Designing a minibinder against CutA

The target is the bacterial divalent-cation tolerance protein CutA.

Target sequence: MSPTASTQEVVTLLTAAPGMEEAKRIARSLVSERLAACANVIPGVLSVYWWEGQVQEEQEAMLVIKTTAAQVNALETRLVELHPYDVPELLSIPVTGGHPPYIAWVSSEVGG

Starting binder sequence: GELPTEYRYRTRSERYFRRAYRRLLRSYRGYRWLRLYDRERRYDENGNLVTTRYLDIRVTEGGKRYTVKLRLTKTENEEETIYEIEIVSFEEN

A model of the two together, with the target as the first chain:
């Protein structure tokens, strides 16, 4: 039985940070350590949610992080270390398609 | 607003801890992280798991620069989790 070749899949991760200083530090670290190929930082995100019977509104920053499925666990672990809070919200979104040279670039920049 | 040089906030809500962090830092006209220290985790003599983290920030106000050291603490036991944020030093550079 021939071994099955593994493929790397590009994954976009969404997370929120308390503000721009935190978001910038997280983004720089994840990219410089090759856990992510790119991290977009979006300021001025209004978070609206229920807490203790009241609707809360808070301003945050969002990160859109591009990486591969192989890196997600290491990335999550590192993000917790980089954050002043224990566990930021983190959502994984599979990438079902994209511009092929960009997809290849993401895979080539992580891991090493 | 008034430049906060002393601050302590304690809560059982992780969400209120996050809100307090954001509001404290935004009360400064601008701030920059100088250093986020590694988490130290220790059990205290009552068996609580205490996680402590320091953060140094740069604050500029009225043309003067300050280094503010924050202490972020999480204390856990079987009954509750307590979060704290505190200014532990506020020094002009």
């Amino acid at each position: 039985m021939s071994p099955t070749a593994s493929t790397q899949e590009v994954v976009t991760l969404l997370t929120a940070a308390p503000g721009m200083e935190e978001a910038k530090r997280i983004a720089r670290s994840l990219v410089s350590e090759r856990l992510a190929a790119c991290a977009n930082v979006i300021p001025g995100v209004l978070s609206v949610y229920w807490w203790e019977g009241q609707v809360q509104e808070e301003q945050e920053a969002m990160l859109v992080i591009k990486t591969t499925a192989a890196q997600v666990n290491a990335l999550e672990t590192r993000l917790v270390e980089l954050h002043p809070y224990d566990v930021p919200e983190l959502l994984s979104i599979p990438v079902t398609g994209g511009h092929p040279p960009y997809i290849a670039w993401v895979s080539s920049e992580v891991g090493g | 607003g008034e430049l906060p040089t002393e601050y302590r906030y304690r809560t059982r809500s992780e969400r209120y801890f996050r809100r307090a962090y954001r509001r404290l830092l935004r009360s400064y006209r601008g701030y920059r992280w100088l250093r986020l220290y590694d988490r130290e985790r220790r059990y205290d003599e009552n068996g609580n798991l205490v996680t402590t983290r320091y953060l140094d920030i740069r604050v500029t106000e009225g043309g003067k620069r300050y280094t503010v050291k924050l202490r972020l603490t999480k204390t856990e036991n079987e009954e509750e989790t307590i979060y704290e944020i505190e200014i532990v030093s506020f020094e002009e550079n």

All structures and binding outcomes described here are computed predictions, not laboratory measurements.

Round 1. The starting design is the first template, meaning the best design so far, and it receives Y16D in helix 1 plus L34Y and E79R in loops. The combination underperforms in silico. It trades an aromatic ring for an acid, adds a ring elsewhere and reverses a charge. Neither version can be placed reliably on CutA, so no particular contact can be blamed, and the mutations are dropped.

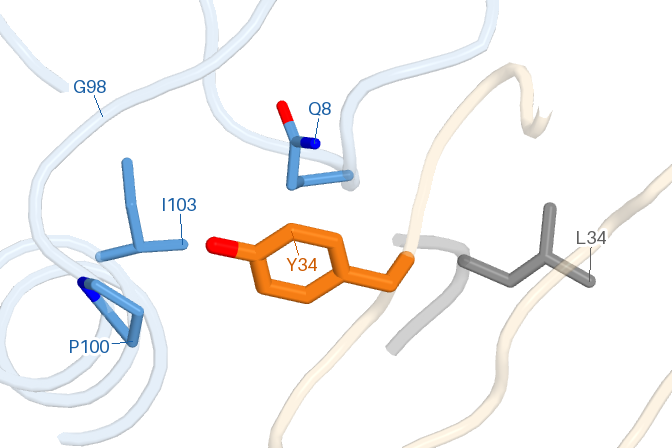
L34Y with the old binder laid onto the new pose, showing the old side chain in gray, the new one in orange and target Gln8, Gly98, Pro100 and Ile103 in blue. In every panel, a dashed line is a polar contact in that particular model; the description keeps to bonds found in a majority of the models.

Round 2. R39Y, in strand 3 of the binder, is predicted to be harmful. A flexible, positively charged side chain gives way to a neutral aromatic one. Tyrosine generally suits a strand, but the binding mode is uncertain with either residue, and the template keeps Arg39.

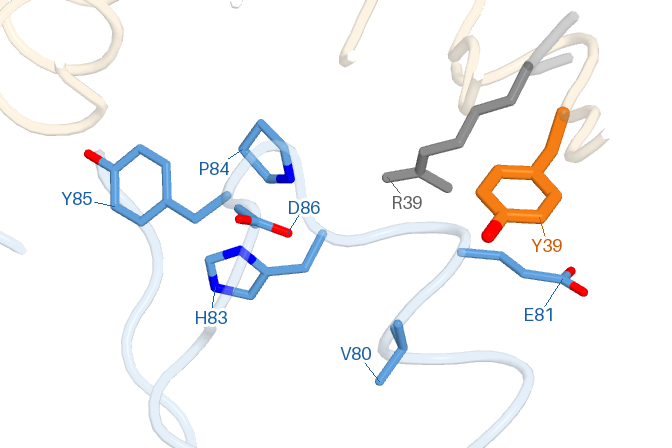
R39Y, shown with target Val80, Glu81 and His83 through Asp86.

Round 3. Combining R22L and R26K in helix 1 with K74Q in strand 5 gives a design that underperforms in silico. The binder gives up positive charge at positions 22 and 74, while position 26 stays basic but loses its guanidinium group. Charge could matter, though there is no dependable complex in which to check that idea. The template is unchanged.

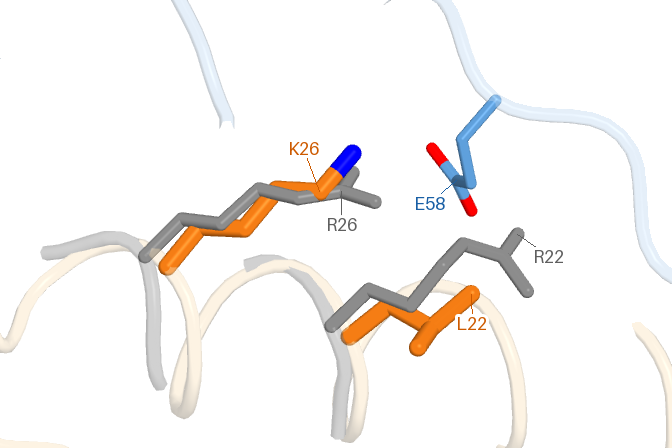
R22L and R26K with target Glu58, the old binder superimposed on the new pose.

Round 4. The loop mutation L34S is predicted to be harmless, coming out about level with the template. Binder Leu34 has no reliable placement, and the small, polar serine only grazes target Arg25. Such a marginal contact presumably adds little, and the template retains leucine.

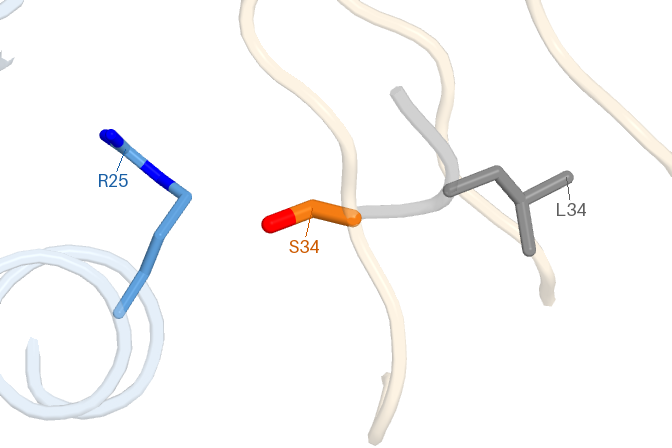
L34S beside target Arg25.

Round 5. Helix 1 takes F17I, R18Y and R26H together, and the result underperforms in silico. Isoleucine puts a branch next to the helical backbone, while two long, basic side chains become more rigid rings. The docking is unresolved before and after, so these effects cannot be separated, and none of the mutations is kept.

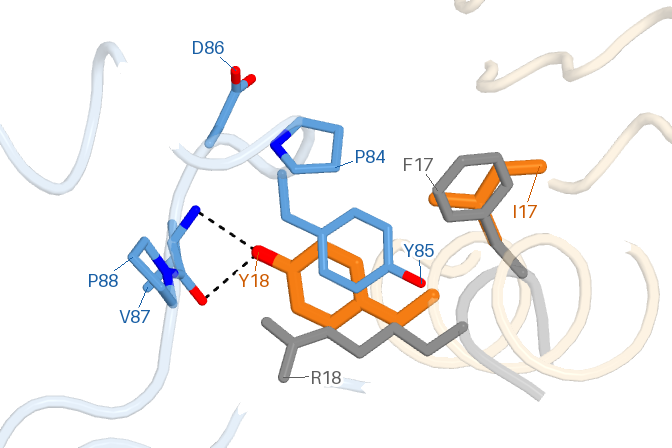
R18Y and F17I with the target stretch from Pro84 to Pro88.

Round 6. L34Q in a loop, along with L72Y and K74H in strand 5, is predicted to be harmful. Both leucines become residues capable of side-chain hydrogen bonds, and the lysine becomes a shorter, mostly neutral histidine. No trustworthy contacts are available to explain the decline. The set is discarded.

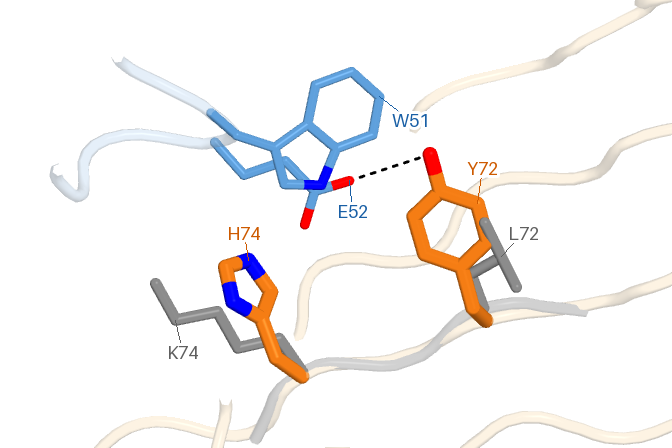
L72Y and K74H with target Trp51 and Glu52, the old binder overlaid on the new pose.

Round 7. Tried by itself, R18Y in helix 1 underperforms in silico. This separates it from its round 5 partners and shows that exchanging this arginine for a neutral ring is enough to set the design back. Where the binder sits is still unclear, and Arg18 stays.

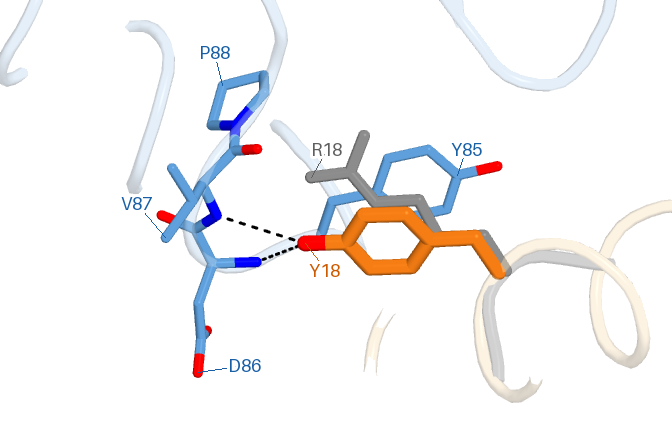
R18Y alongside target Tyr85, Asp86, Val87 and Pro88.

Round 8. R18I and R19Y in helix 1 join W33Q in strand 2, a combination predicted to be harmful. Neighboring charges give way to more hydrophobic side chains, and the strand loses a large indole. Either folding or recognition might suffer, but the poses are too uncertain to say. Nothing carries forward.

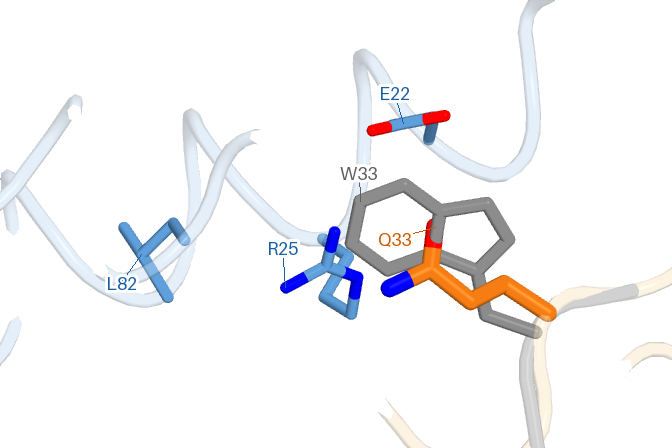
W33Q with target Glu22, Arg25 and Leu82, the old binder aligned to the new pose.

Round 9. With R18I alone, the binder underperforms in silico. An aliphatic replacement at this helix position thus fares poorly, as the aromatic one does. Both remove arginine's charge and guanidinium hydrogen bond donors, a plausible common cause, although no settled interface confirms it. The template stands.

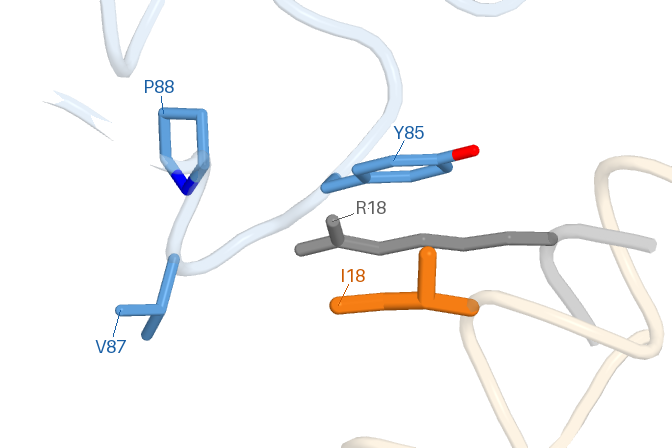
R18I with target Tyr85, Val87 and Pro88.

Round 10. Y21F, also in helix 1, is predicted to be harmful. The ring remains and only the hydroxyl goes, which suggests that this polar group is useful. Neither design docks clearly enough to identify a partner for it. Binder Tyr21 is retained.

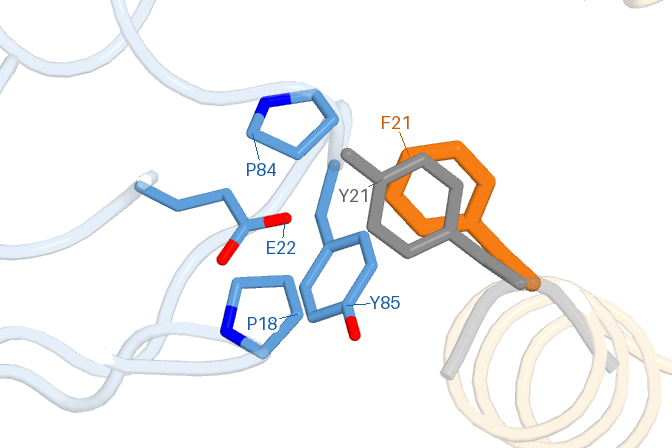
Y21F among target Pro18, Glu22, Pro84 and Tyr85.

Round 11. A variant carrying Y21L in helix 1, L36F in a loop and R53F in strand 4 underperforms in silico. All the new side chains are nonpolar, and a hydroxyl and a positive charge are lost. The added hydrophobic character brings no definite binding mode, and the mutations are set aside.

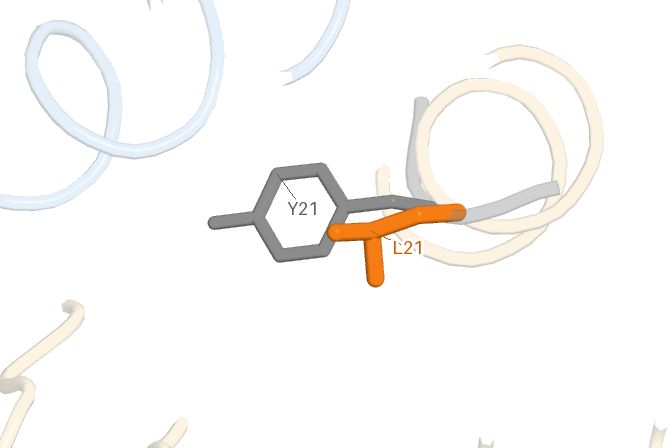
Y21L with the old binder laid onto the new pose and no target residue near enough to draw.

Round 12. R18M in helix 1 is predicted to be harmful. Methionine keeps much of arginine's reach and flexibility, so a long side chain alone seems insufficient. With tyrosine and isoleucine also falling short, the charged tip looks valuable, an inference made without reliable contacts. The template again keeps Arg18.

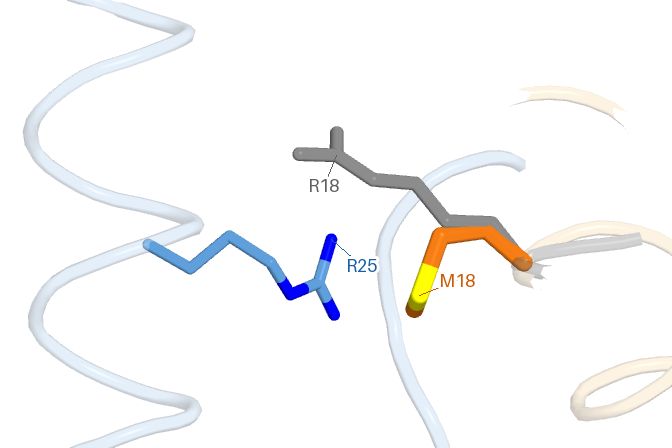
R18M and target Arg25, with the old binder superimposed on the new pose.

Round 13. On its own, the strand 4 mutation R53F underperforms in silico. Phenylalanine offers bulk and a flat face, but cannot donate hydrogen bonds as arginine's side chain does. That loss may be the cause, though the binder's placement remains doubtful. Arg53 stays in the template.

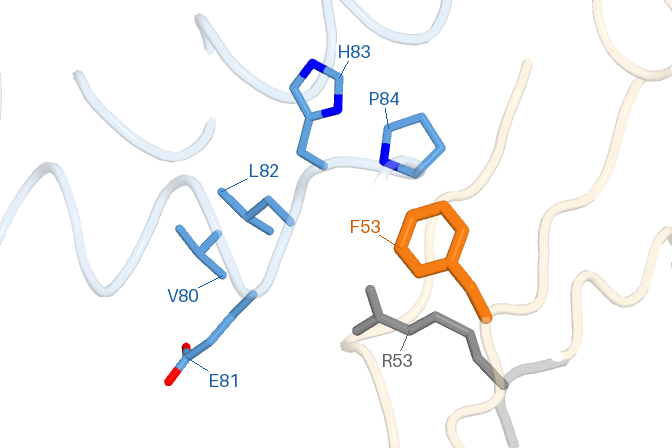
R53F with the target segment from Val80 to Pro84.

Round 14. F17Y in helix 1 outperforms the template in silico by a wide margin. With Phe17 the binder has no dependable position, whereas Tyr17 hydrogen bonds to the backbone of target Pro84 in a well-defined complex. The only addition is a hydroxyl, which can donate to proline's carbonyl oxygen. This directional bond plausibly helps fix the helix against the target loop. The variant becomes the new template.

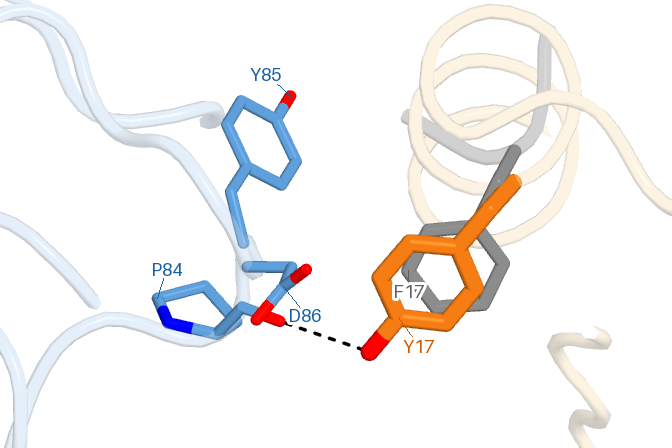
F17Y next to target Pro84, Tyr85 and Asp86.

Round 15. R53L in strand 4 is predicted to be severely harmful. In the template, binder Arg53 hydrogen bonds to the backbone of target Glu81 and His83, where a helix runs into a loop. Carbonyls at the end of a helix are good partners for a positively charged donor. Leucine's side chain cannot make those bonds, and the variant no longer docks convincingly. A need for this donor would also fit the R53F result. The template keeps its arginine.

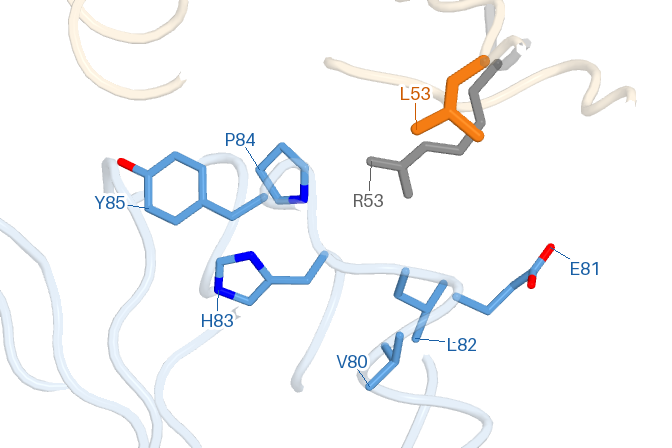
R53L with target Val80 through Tyr85, the variant laid onto the earlier design's pose.

Round 16. W33F in strand 2, with Y37F and R39Y in strand 3, is predicted to be helpful. Binder Trp33 rests against target Glu22, Arg25 and Pro84, while the smaller Phe33 lies against Glu21, Glu22 and Arg25. Binder Tyr37 has no consistent target partner, but Phe37 meets Arg25, Glu81 and Leu82. These rings probably suit the nonpolar surface formed by the leucine and the carbon stems of the charged residues.

Binder Tyr39 preserves Arg39's contact with target Glu81 but loses its hydrogen bond to the Val80 backbone, which binder Arg53 now engages. Elsewhere, binder Leu72 gains contact with target Pro84, while binder Glu14 loses its bonds to the backbone of target Asp86 and Val87 and its packing against Val87. No single mutation can take the credit. R39Y alone is unfavorable in round 2, so it may depend on context or simply be outweighed here. All three enter the template.

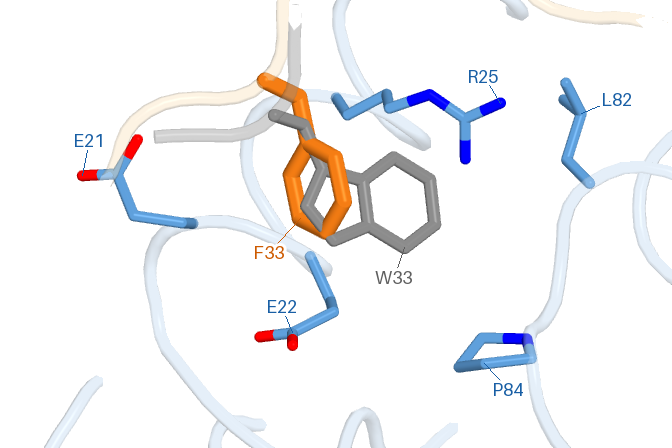
W33F with target Glu21, Glu22, Arg25, Leu82 and Pro84.

Round 17. With the loop mutation L36Q, the design outperforms the template in silico. Neither leucine nor glutamine makes a persistent contact with CutA, so the contacts do not explain the gain. A polar amide may be more comfortable in this loop if it faces solvent, but that is a guess. Gln36 is kept.

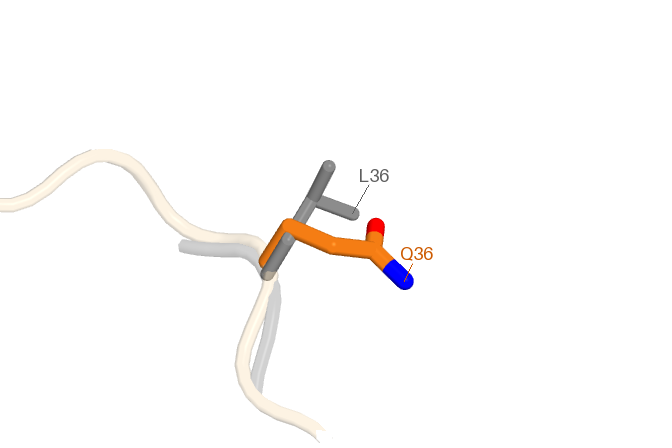
L36Q, with no target residue close enough to be shown.

The best design overall is the round 17 template, carrying F17Y, W33F, L36Q, Y37F and R39Y. It far outperforms the start in silico and has a confidently predicted interface.

Final binder sequence: GELPTEYRYRTRSERYYRRAYRRLLRSYRGYRFLRQFDYERRYDENGNLVTTRYLDIRVTEGGKRYTVKLRLTKTENEEETIYEIEIVSFEEN

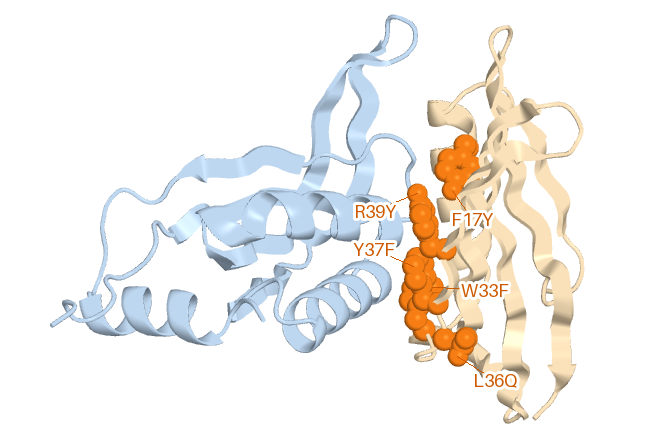
The whole final complex, with CutA in pale blue, the binder in pale orange and side chains that differ from the start as orange spheres.

What does CutA want from a binder? Above all, the predictions favor hydrogen bond donors that reach the target backbone from Val80 to Pro84. Binder Tyr17 bonds to Pro84, and binder Arg53 to Val80, Glu81 and His83. These positions have the clearest support, since a single mutation at each has a large computed effect.

The predictions also favor basic and hydroxyl-bearing side chains along helix 1. In the final model, binder Arg18 lies against target Tyr85 and bonds to the Val87 backbone, while binder Tyr21 bonds to target Glu22 and contacts Pro18 and Pro84. In hindsight, this may explain why their replacements fare poorly. Binder Arg22 and Arg26 form salt bridges with target Glu58, as binder Lys74 in strand 5 does with target Asp86, although these positions are only mutated in groups. Binder Arg15 and Tyr16 lean on target Trp51, and binder Tyr16, Tyr31 and Tyr83 hydrogen bond to target Glu52, Glu22 and Asp86, respectively.

On the binder's strands, the favored design sets Phe33, Phe37 and Tyr39 against the target helices around Arg25 and Glu81, an arrangement supported only as a set. It also does better with glutamine than leucine at loop position 36. What the predictions argue against is trading away the polar tips at binder positions 18, 21 and 53 for more hydrophobic side chains. They favor keeping those donors, along with the Tyr17 hydroxyl, and placing aromatic packing around them.